A phenylalanine lies on a helix of this target, its greasy ring keeping company with an aspartate, a threonine and a glutamine. That helix and the charged loops nearby form the site explored here, on a DUF3630 domain-containing protein from Gammaproteobacteria. The binder was a nanobody of 116 residues. Every structure and every effect on binding reported here came from computation, with no experiment behind it.

Target sequence: MSTNSYSFKINSTVAKAHKQLNIESINPNIDWDSFLSFSQWLIDIIDGHFISHDLGADLHRVSFEFEETRLVLTFEENSDSVWIELDNNADIDVLTFICQLLKSYE

Starting nanobody: EVQLVESGGGLVQAGGSLRLSCAASGSISSDNYMGWYRQAPGKQRVVVASISTDGRAHYSNSVKGRFTISRDNAKNTVYLQMNSLKPEDTAVYYCWLLLDDYSQYWGQGTQVTVSS

The two are predicted to dock like this:
């Protein structure tokens, strides 16, 4: 296996009622500027496809695709929070699967 | 109490096929996920495929297009049809169940060996 650039924790299990998958304890620490590099790395390890990124006032969003489902990976600057969510009313089961994939890399 | 029983593993030549089965019994919520993990020698156990009670399936990229997961909800049984097998698919395959209260269960595993 190739060398990982980051480590992280997935402290919750995603169920149907949940609409986001939180990524915590990211090391090395990331910020607004490094979030894009982290996002590209994370998407690559799950074999997703990067689409675009968007800079808002307090939110940096990266759009990607996994198994033909669109998702968004988001950084919130004020809290340093990071999460994955569905872009639209897409396949809600995909977040449960991505959660299980990411737990393999913790 | 929940129990998972896998079957269908074995030895097969590269390019061949196997079909795994796993029956779940016990106190099983009507909404759940079933799936398969695998663990190759010296590696971590990783998810291969999952399927919800609604029939929506997802696959790791390494098996997409070759493996098909399916389920029979009346029997609480999940299946993995494995086609175009490669030596890299050699692993112990574990049945997996995730209940709506977030509890998870794995079976004891079934060996799949793919010879070149």
């Amino acid at each position: 296996m190739s060398t990982n650039s980051y480590s992280f924790k997935i402290n919750s299990t995603v169920a149907k009622a949940h609409k986001q998958l939180n990524i915590e304890s990211i090391n090395p620490n990331i910020d607004w500027d490094s979030f894009l590099s982290f996002s590209q790395w994370l998407i690559d390890i799950i074999d997703g496809h990067f689409i675009s990124h968007d800079l808002g006032a307090d939110l940096h969003r990266v759009s990607f695709e996994f198994e033909e489902t669109r998702l968004v990976l988001t950084f919130e600057e004020n809290s340093d929070s990071v999460w994955i969510e569905l872009d639209n009313n897409a396949d809600i089961d995909v977040l449960t699967f991505i959660c299980q994939l990411l737990k393999s890399y913790e | 109490e929940v129990q998972l029983v896998e079957s269908g593993g074995g030895l097969v030549q590269a390019g061949g096929s196997l079909r795994l089965s796993c029956a779940a019994s016990g106190s099983i919520s009507s909404d759940n996920y079933m799936g398969w993990y695998r663990q190759a020698p010296g590696k971590q156990r990783v998810v291969v495929a999952s399927i919800s009670t609604d029939g929506r399936a997802h696959y790791s990229n390494s098996v997409k297009g070759r493996f098909t997961i399916s389920r029979d909800n009346a029997k609480n049984t999940v299946y993995l049809q494995m086609n175009s097998l490669k030596p890299e698919d050699t692993a112990v395959y574990y049945c997996w169940l995730l209940l709506d209260d977030y509890s998870q269960y794995w079976g004891q595993g079934t060996q799949v060996t793919v010879s070149s």

Residues are numbered sequentially along each chain, not by an antibody scheme. Each variant was made by mutating the running best, initially the starting nanobody.

At the outset, the nanobody's Tyr33 in CDR1 and Ser52, Arg56 and His58 in CDR2 gathered around the target's Asp93. Its framework met the target's Phe97, Gln100 and Leu101 further along the helix, while CDR3 reached the stretch from the target's Thr13 to His18.

## Tryptophan at 33, threonine at 102

Variant p.Tyr33Trp/p.Tyr102Thr had far lower predicted affinity for the target than the running best. The binder's Tyr33 had hydrogen-bonded to and rested against the target's Asp93 and Thr96, while its Tyr102 had lain against the target's Thr13, Ala15 and His18. The variant could not be placed reliably on the target. Tryptophan's larger ring may have fitted poorly, but the paired mutations could not be judged separately.

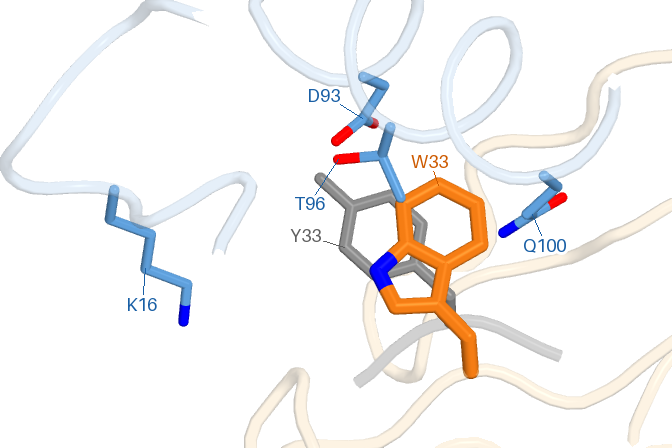
Close-up of p.Tyr33Trp near the target's Lys16, Asp93, Thr96 and Gln100, with the old side chain gray, the new one orange and target residues blue. Dashes in these pictures mark polar contacts in a single prediction; the text goes by what most predictions agree on, which may be fewer bonds.

## Arginine at 52

According to the prediction, the p.Ser52Arg variant bound much worse than the running best. The binder's small Ser52 had formed a hydrogen bond with the target's Asp93. Arginine can pair with aspartate, yet no trustworthy complex emerged, perhaps because such a long side chain lacked room.

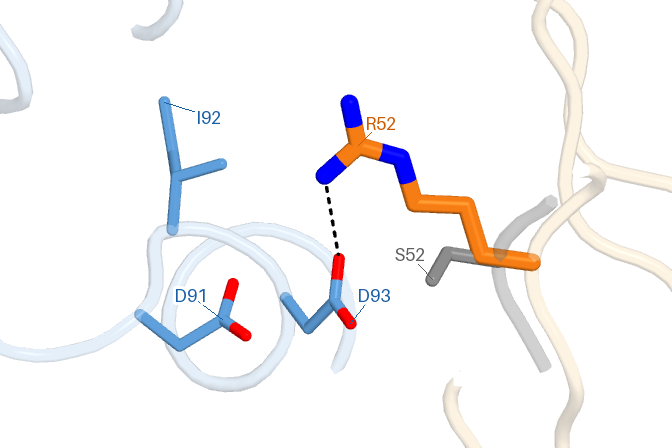
Close-up of p.Ser52Arg with the target's Asp91, Ile92 and Asp93.

## Asparagine and leucine in CDR3

With p.Leu98Asn/p.Tyr102Leu, the binder was expected to bind far more weakly. Its Leu98 and Tyr102 had both leaned on the target's Thr13. One became polar and the other lost its ring, which may have disturbed the loop's packing, though the new binding arrangement was too uncertain to tell.

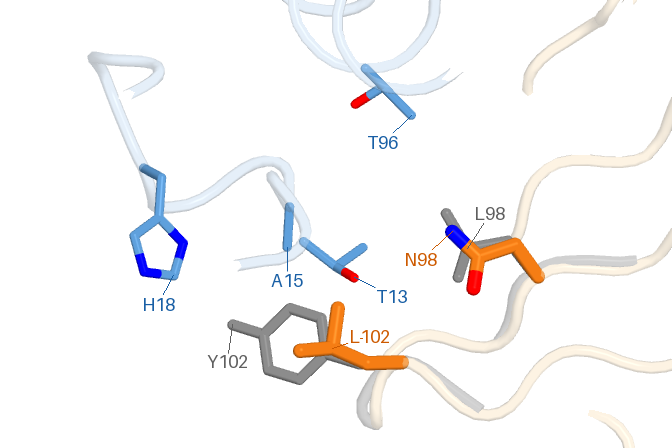
Close-up of p.Leu98Asn/p.Tyr102Leu, laid onto the earlier design's pose, with the target's Thr13, Ala15, His18 and Thr96.

## Proline at 57

The predicted effect of p.Ala57Pro on binding was roughly neutral. Ala57, in the binder's CDR2, had only grazed the target's Glu67, and proline made no consistent contact. There was apparently little to lose here.

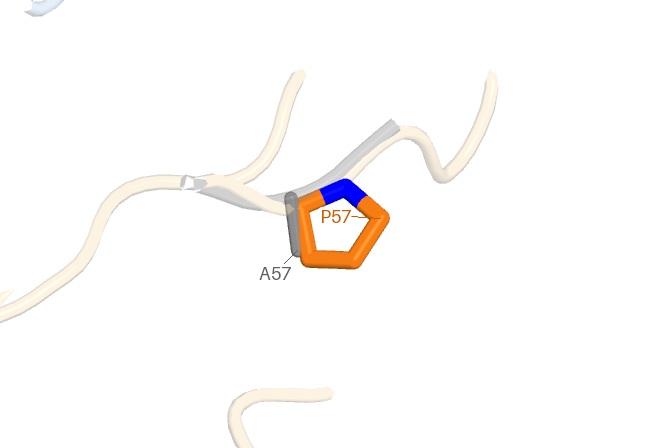
Close-up of p.Ala57Pro, with no target residue near enough to be drawn.

## Isoleucine and phenylalanine in CDR3

Variant p.Leu98Ile/p.Tyr102Phe fell far below the running best in predicted affinity. Both mutations looked conservative: isoleucine moves leucine's branch closer to the backbone, and phenylalanine is tyrosine without its hydroxyl. Even so, the model found no dependable fit. The old contacts with the target's Thr13, Ala15 and His18 did not explain so large a drop.

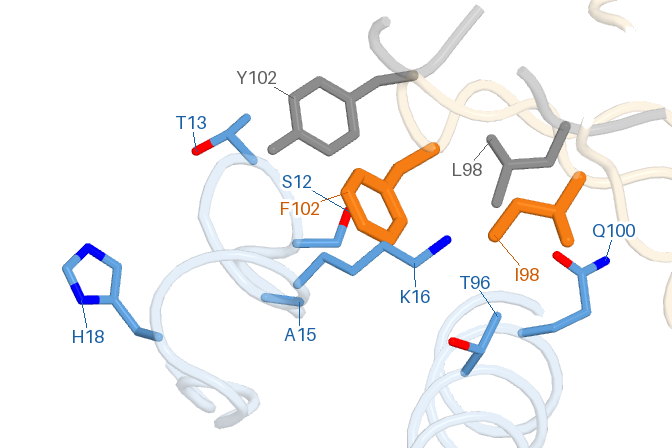
Close-up of p.Leu98Ile/p.Tyr102Phe with target residues including Thr13, Ala15, His18 and Thr96.

## Threonine at 102, glutamate at 104

The prediction had p.Tyr102Thr/p.Gln104Glu binding better than the running best. The binder's Thr102 gave up the tyrosine's contacts with the target's Thr13, Ala15 and His18. Nearby in CDR3, Gln104 had merely brushed the target's Thr13, Gln100 and Lys103, whereas Glu104 formed a salt bridge with that lysine. The charge pairing was a plausible source of the gain, though neither mutation was tested alone. Both were carried forward.

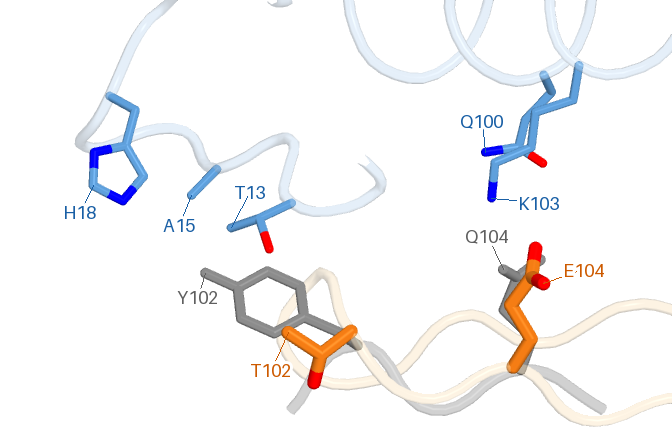
Close-up of p.Tyr102Thr/p.Gln104Glu with the target's Thr13, Ala15, His18, Gln100 and Lys103.

## Leucine at 31, isoleucine at 98

Once p.Asp31Leu/p.Leu98Ile was made, modelled binding was much weaker. The binder's Asp31, in CDR1, had only skimmed the target's Lys16, as Leu98 had the target's Thr96. Such light contacts could hardly explain why no reliable complex was found. Isoleucine at 98 had now appeared twice with this result, hinting at an effect on loop shape, but always alongside another mutation.

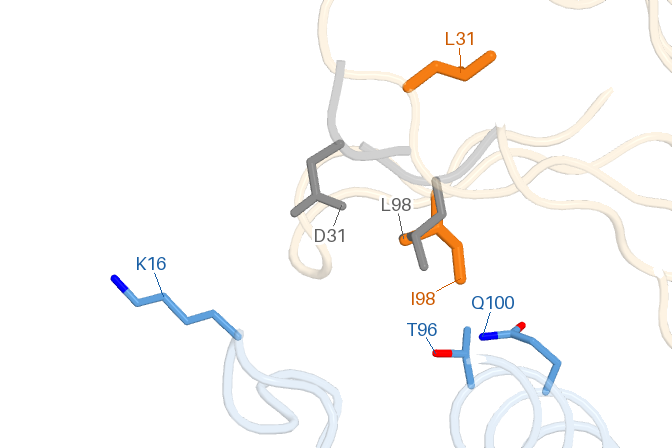
Close-up of p.Asp31Leu/p.Leu98Ile with the target's Lys16, Thr96 and Gln100.

## Tyrosine at 96

The computed effect of p.Trp96Tyr on binding was about neutral. Trp96, at the base of the binder's CDR3, had pressed against the target's Gln100, which the smaller tyrosine scarcely reached. That glutamine also lost its hydrogen bond to the binder's Tyr37 and gained one to Ser50, an exchange that may have kept things even.

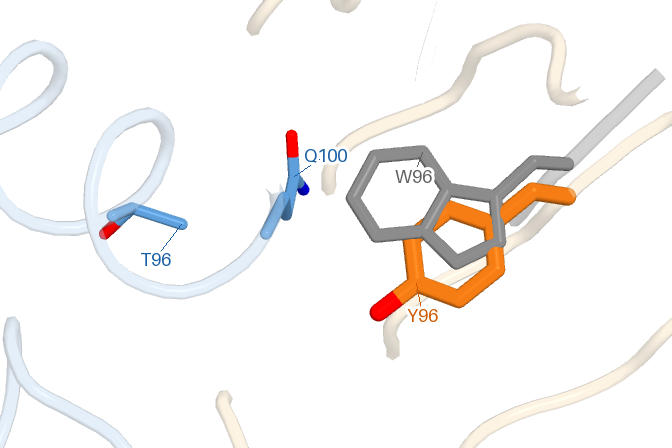
Close-up of p.Trp96Tyr with the target's Thr96 and Gln100.

## Leucine at 33, glutamate at 58

Variant p.Tyr33Leu/p.His58Glu had much lower predicted affinity than the running best, and its position on the target was uncertain. The binder's His58 had hydrogen-bonded to the target's Glu67 and Asp91 and nestled against its Glu67, Asp93, Val94 and Phe97. Glutamate would plausibly be repelled by those acids. However, leucine also removed the ring and hydroxyl that Tyr33 had offered the target's Asp93 and Thr96, so the cause remained open.

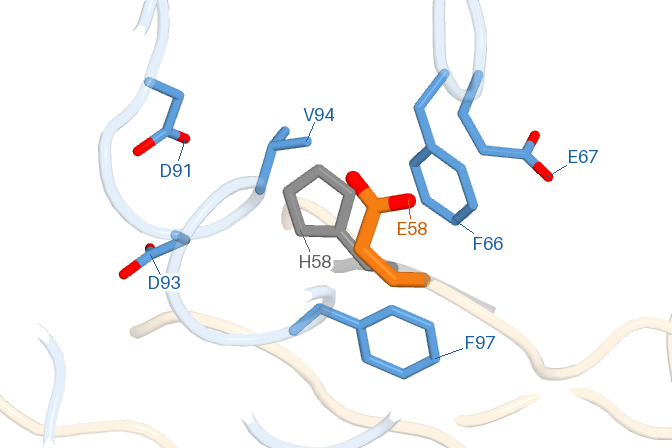
Close-up of p.His58Glu with target residues including Glu67, Asp91, Asp93, Val94 and Phe97.

## Histidine at 33

According to the prediction, p.Tyr33His bound worse than the running best. Histidine still lay against the target's Asp93 and Thr96 but lacked the tyrosine's hydrogen bonds, and the binder's Arg56 stopped packing against the target's Asp91. A short, polar ring may have offered too little nonpolar contact to make up for those losses.

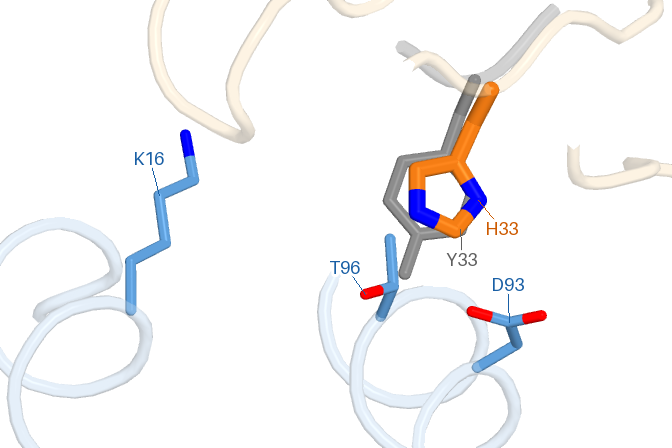
Close-up of p.Tyr33His with the target's Lys16, Asp93 and Thr96.

## Phenylalanine at 58

With p.His58Phe, the binder was expected to bind better. Phenylalanine kept the histidine's packing against the target's Glu67, Asp93, Val94 and Phe97, but dropped its hydrogen bonds to Glu67 and Asp91. Elsewhere, the binder's Ser50 gained a hydrogen bond to the target's Gln100, its Tyr59 lost a backbone hydrogen bond to Glu67, and its Arg56 lost packing against Asp91.

Covering the target's valine and phenylalanine with a nonpolar ring seemed to be worth more than the lost polar contacts. This variant became the running best.

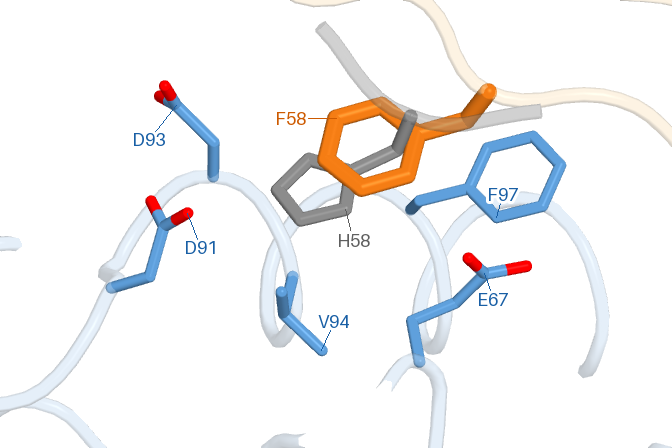
Close-up of p.His58Phe with the target's Glu67, Asp91, Asp93, Val94 and Phe97.

## Glutamate at 101

The effect of p.Asp101Glu on predicted binding was negligible. Asp101, in the binder's CDR3, had rested on the target's Lys16, while the longer glutamate made only glancing contact. The charge was preserved, and the close packing apparently mattered little.

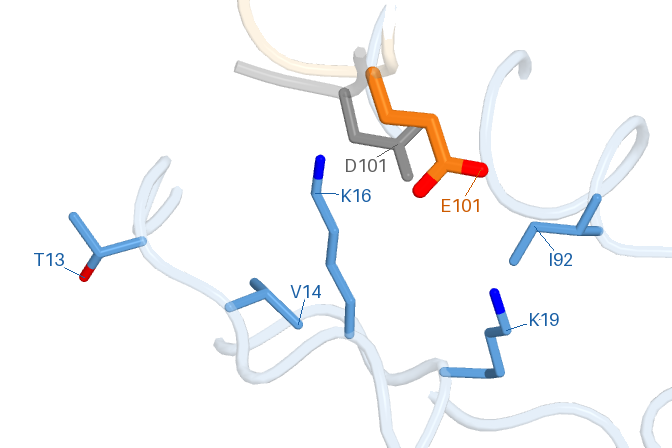
Close-up of p.Asp101Glu with target residues including Thr13, Val14 and Lys16.

## Phenylalanine at 33, tyrosine at 56

Variant p.Tyr33Phe/p.Arg56Tyr had far lower computed affinity than the running best. The binder's Phe33 stayed against the target's Asp93 and Thr96 without hydrogen-bonding to them. Its Tyr56 hardly reached the target's Asp91, with which arginine had formed a salt bridge, and its Asp101 came away from the target's Lys16. Removing a positive charge from this acidic patch was probably costly, although either mutation could have contributed.

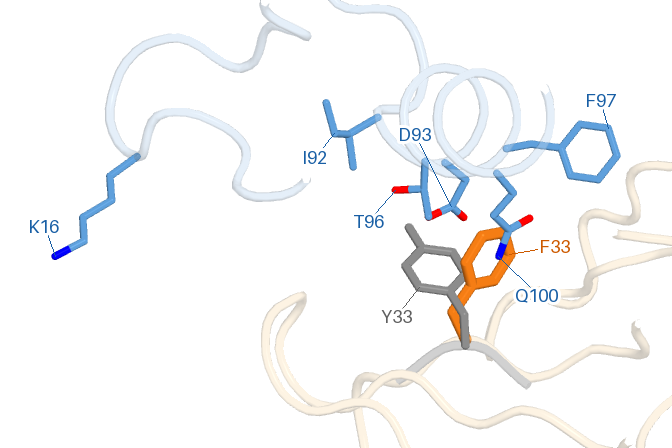
Close-up of p.Tyr33Phe with target residues including Asp93, Thr96, Phe97 and Gln100.

## Phenylalanine at 98, leucine at 101

The prediction put p.Leu98Phe/p.Asp101Leu about level with the running best. The binder's Leu98 had been at the fringe of the target's Thr13 and Thr96, and phenylalanine settled against Thr96. Leucine at 101 lay against the target's Lys16 as aspartate had, suggesting that a negative charge was not essential there. The added nonpolar contact brought no net benefit.

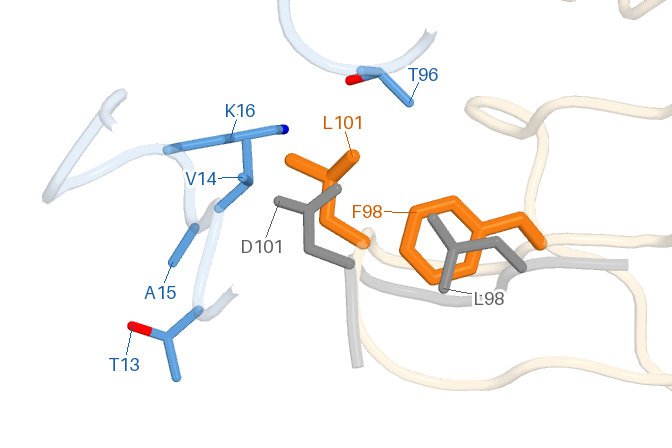
Close-up of p.Leu98Phe/p.Asp101Leu with target residues including Thr13, Lys16 and Thr96.

## Phenylalanine at 33, methionine at 52

When p.Tyr33Phe/p.Ser52Met was made, expected binding dropped sharply. The binder's Phe33 again kept its packing but lost the hydrogen bonds to the target's Asp93 and Thr96. Met52 pressed against Asp93, which serine had only brushed in the running best. The binder's Asp101 gained a salt bridge with the target's Lys16, while its Tyr37 lost the hydrogen bond to the target's Gln100. Crowding at 52 would fit the earlier arginine result, but Phe33 could also have been responsible.

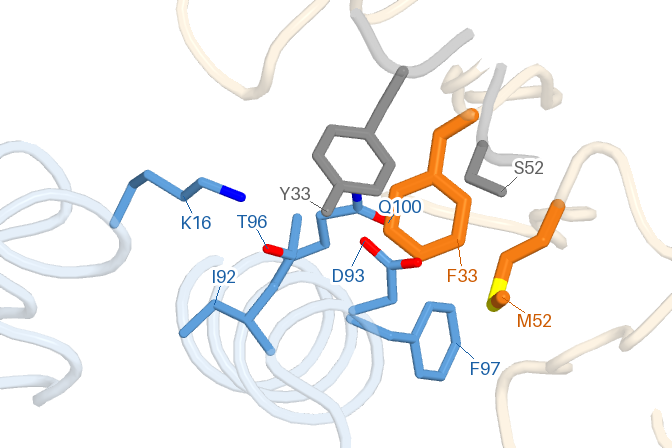
Close-up of p.Tyr33Phe/p.Ser52Met with target residues including Lys16, Asp93, Thr96 and Gln100.

## Serine at 31

The modelled effect of p.Asp31Ser on binding was close to neutral. In the running best, the binder's Asp31 formed a salt bridge with the target's Lys16, and serine kept no lasting contact. Salt bridges exposed to water often contribute little, which may have been the case here.

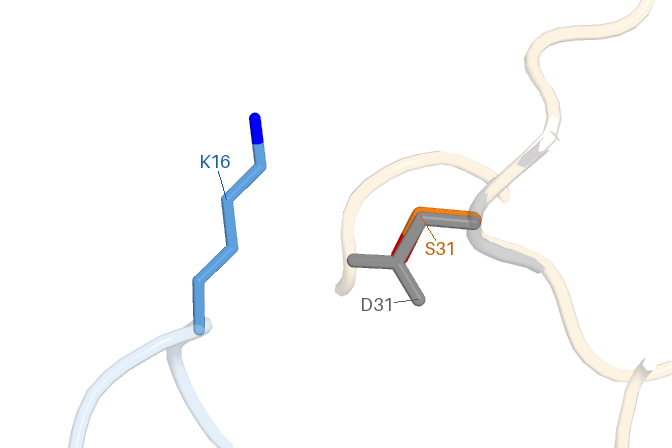
Close-up of p.Asp31Ser with the target's Lys16.

## Methionine at 33, glycine at 101

Variant p.Tyr33Met/p.Asp101Gly had higher predicted affinity than the running best. The binder's Met33 lay against the target's Asp93 and Thr96 without the tyrosine's hydrogen bonds. Gly101 left the target's Lys16 and only grazed its Val14. Flexible, nonpolar methionine may have fitted the helix in a way the rigid replacement rings could not, or glycine may have relaxed CDR3. The contacts did not settle the question, and both mutations were kept.

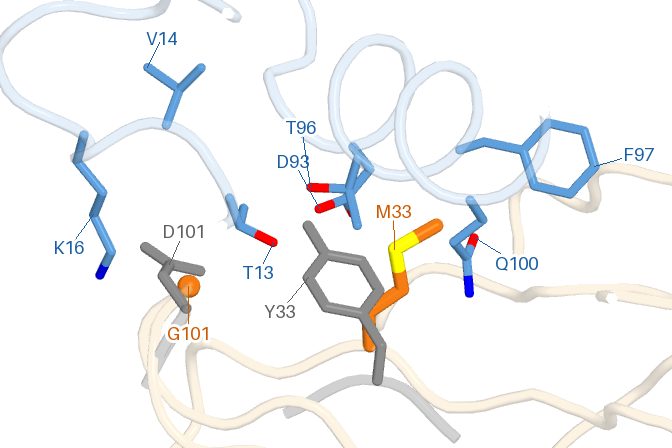
Close-up of p.Tyr33Met/p.Asp101Gly with target residues including Val14, Lys16, Asp93 and Thr96.

## What the predictions favored

That variant was the best design overall, carrying p.Tyr33Met/p.His58Phe/p.Asp101Gly/p.Tyr102Thr/p.Gln104Glu. It was predicted to bind far better than the starting nanobody, with a confidently modelled interface.

Final nanobody: EVQLVESGGGLVQAGGSLRLSCAASGSISSDNMMGWYRQAPGKQRVVVASISTDGRAFYSNSVKGRFTISRDNAKNTVYLQMNSLKPEDTAVYYCWLLLDGTSEYWGQGTQVTVSS

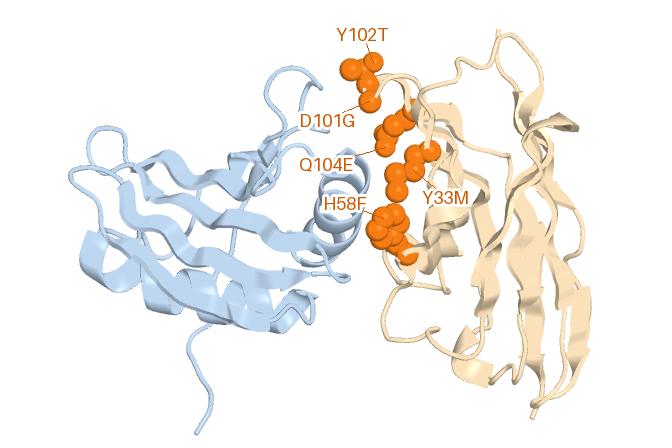
The whole final complex, with the target pale blue, the binder pale orange and the side chains that differ from the start as orange spheres.

The predictions favored nonpolar cover for the target's helix. The clearest case was phenylalanine at binder position 58, against the target's Val94 and Phe97, with the binder's Val47 also covering the target's Phe97 and Leu101. Position 33 needed to lie against the target's Asp93 and Thr96. Tyrosine served there, as did methionine when paired with Gly101, so its hydrogen bonds were not indispensable.

Around that core, the favored design kept polar partners: a small Ser52 for the target's Asp93, a positive Arg56 for its Asp91, and Tyr37 and Ser50 for its Gln100. The binder's Glu104 arrived in an improved variant, though its salt bridge to the target's Lys103 was not among the final contacts. Contacts from binder positions 31 and 101 to the target's Lys16 appeared dispensable.

The predictions argued most directly against arginine at binder position 52 and histidine at 33. Other changes were disfavored only in pairs and call for caution: tryptophan, leucine or phenylalanine at 33, methionine at 52, isoleucine or asparagine at 98, and, beside the target's acidic patch, glutamate at 58 or the loss of Arg56.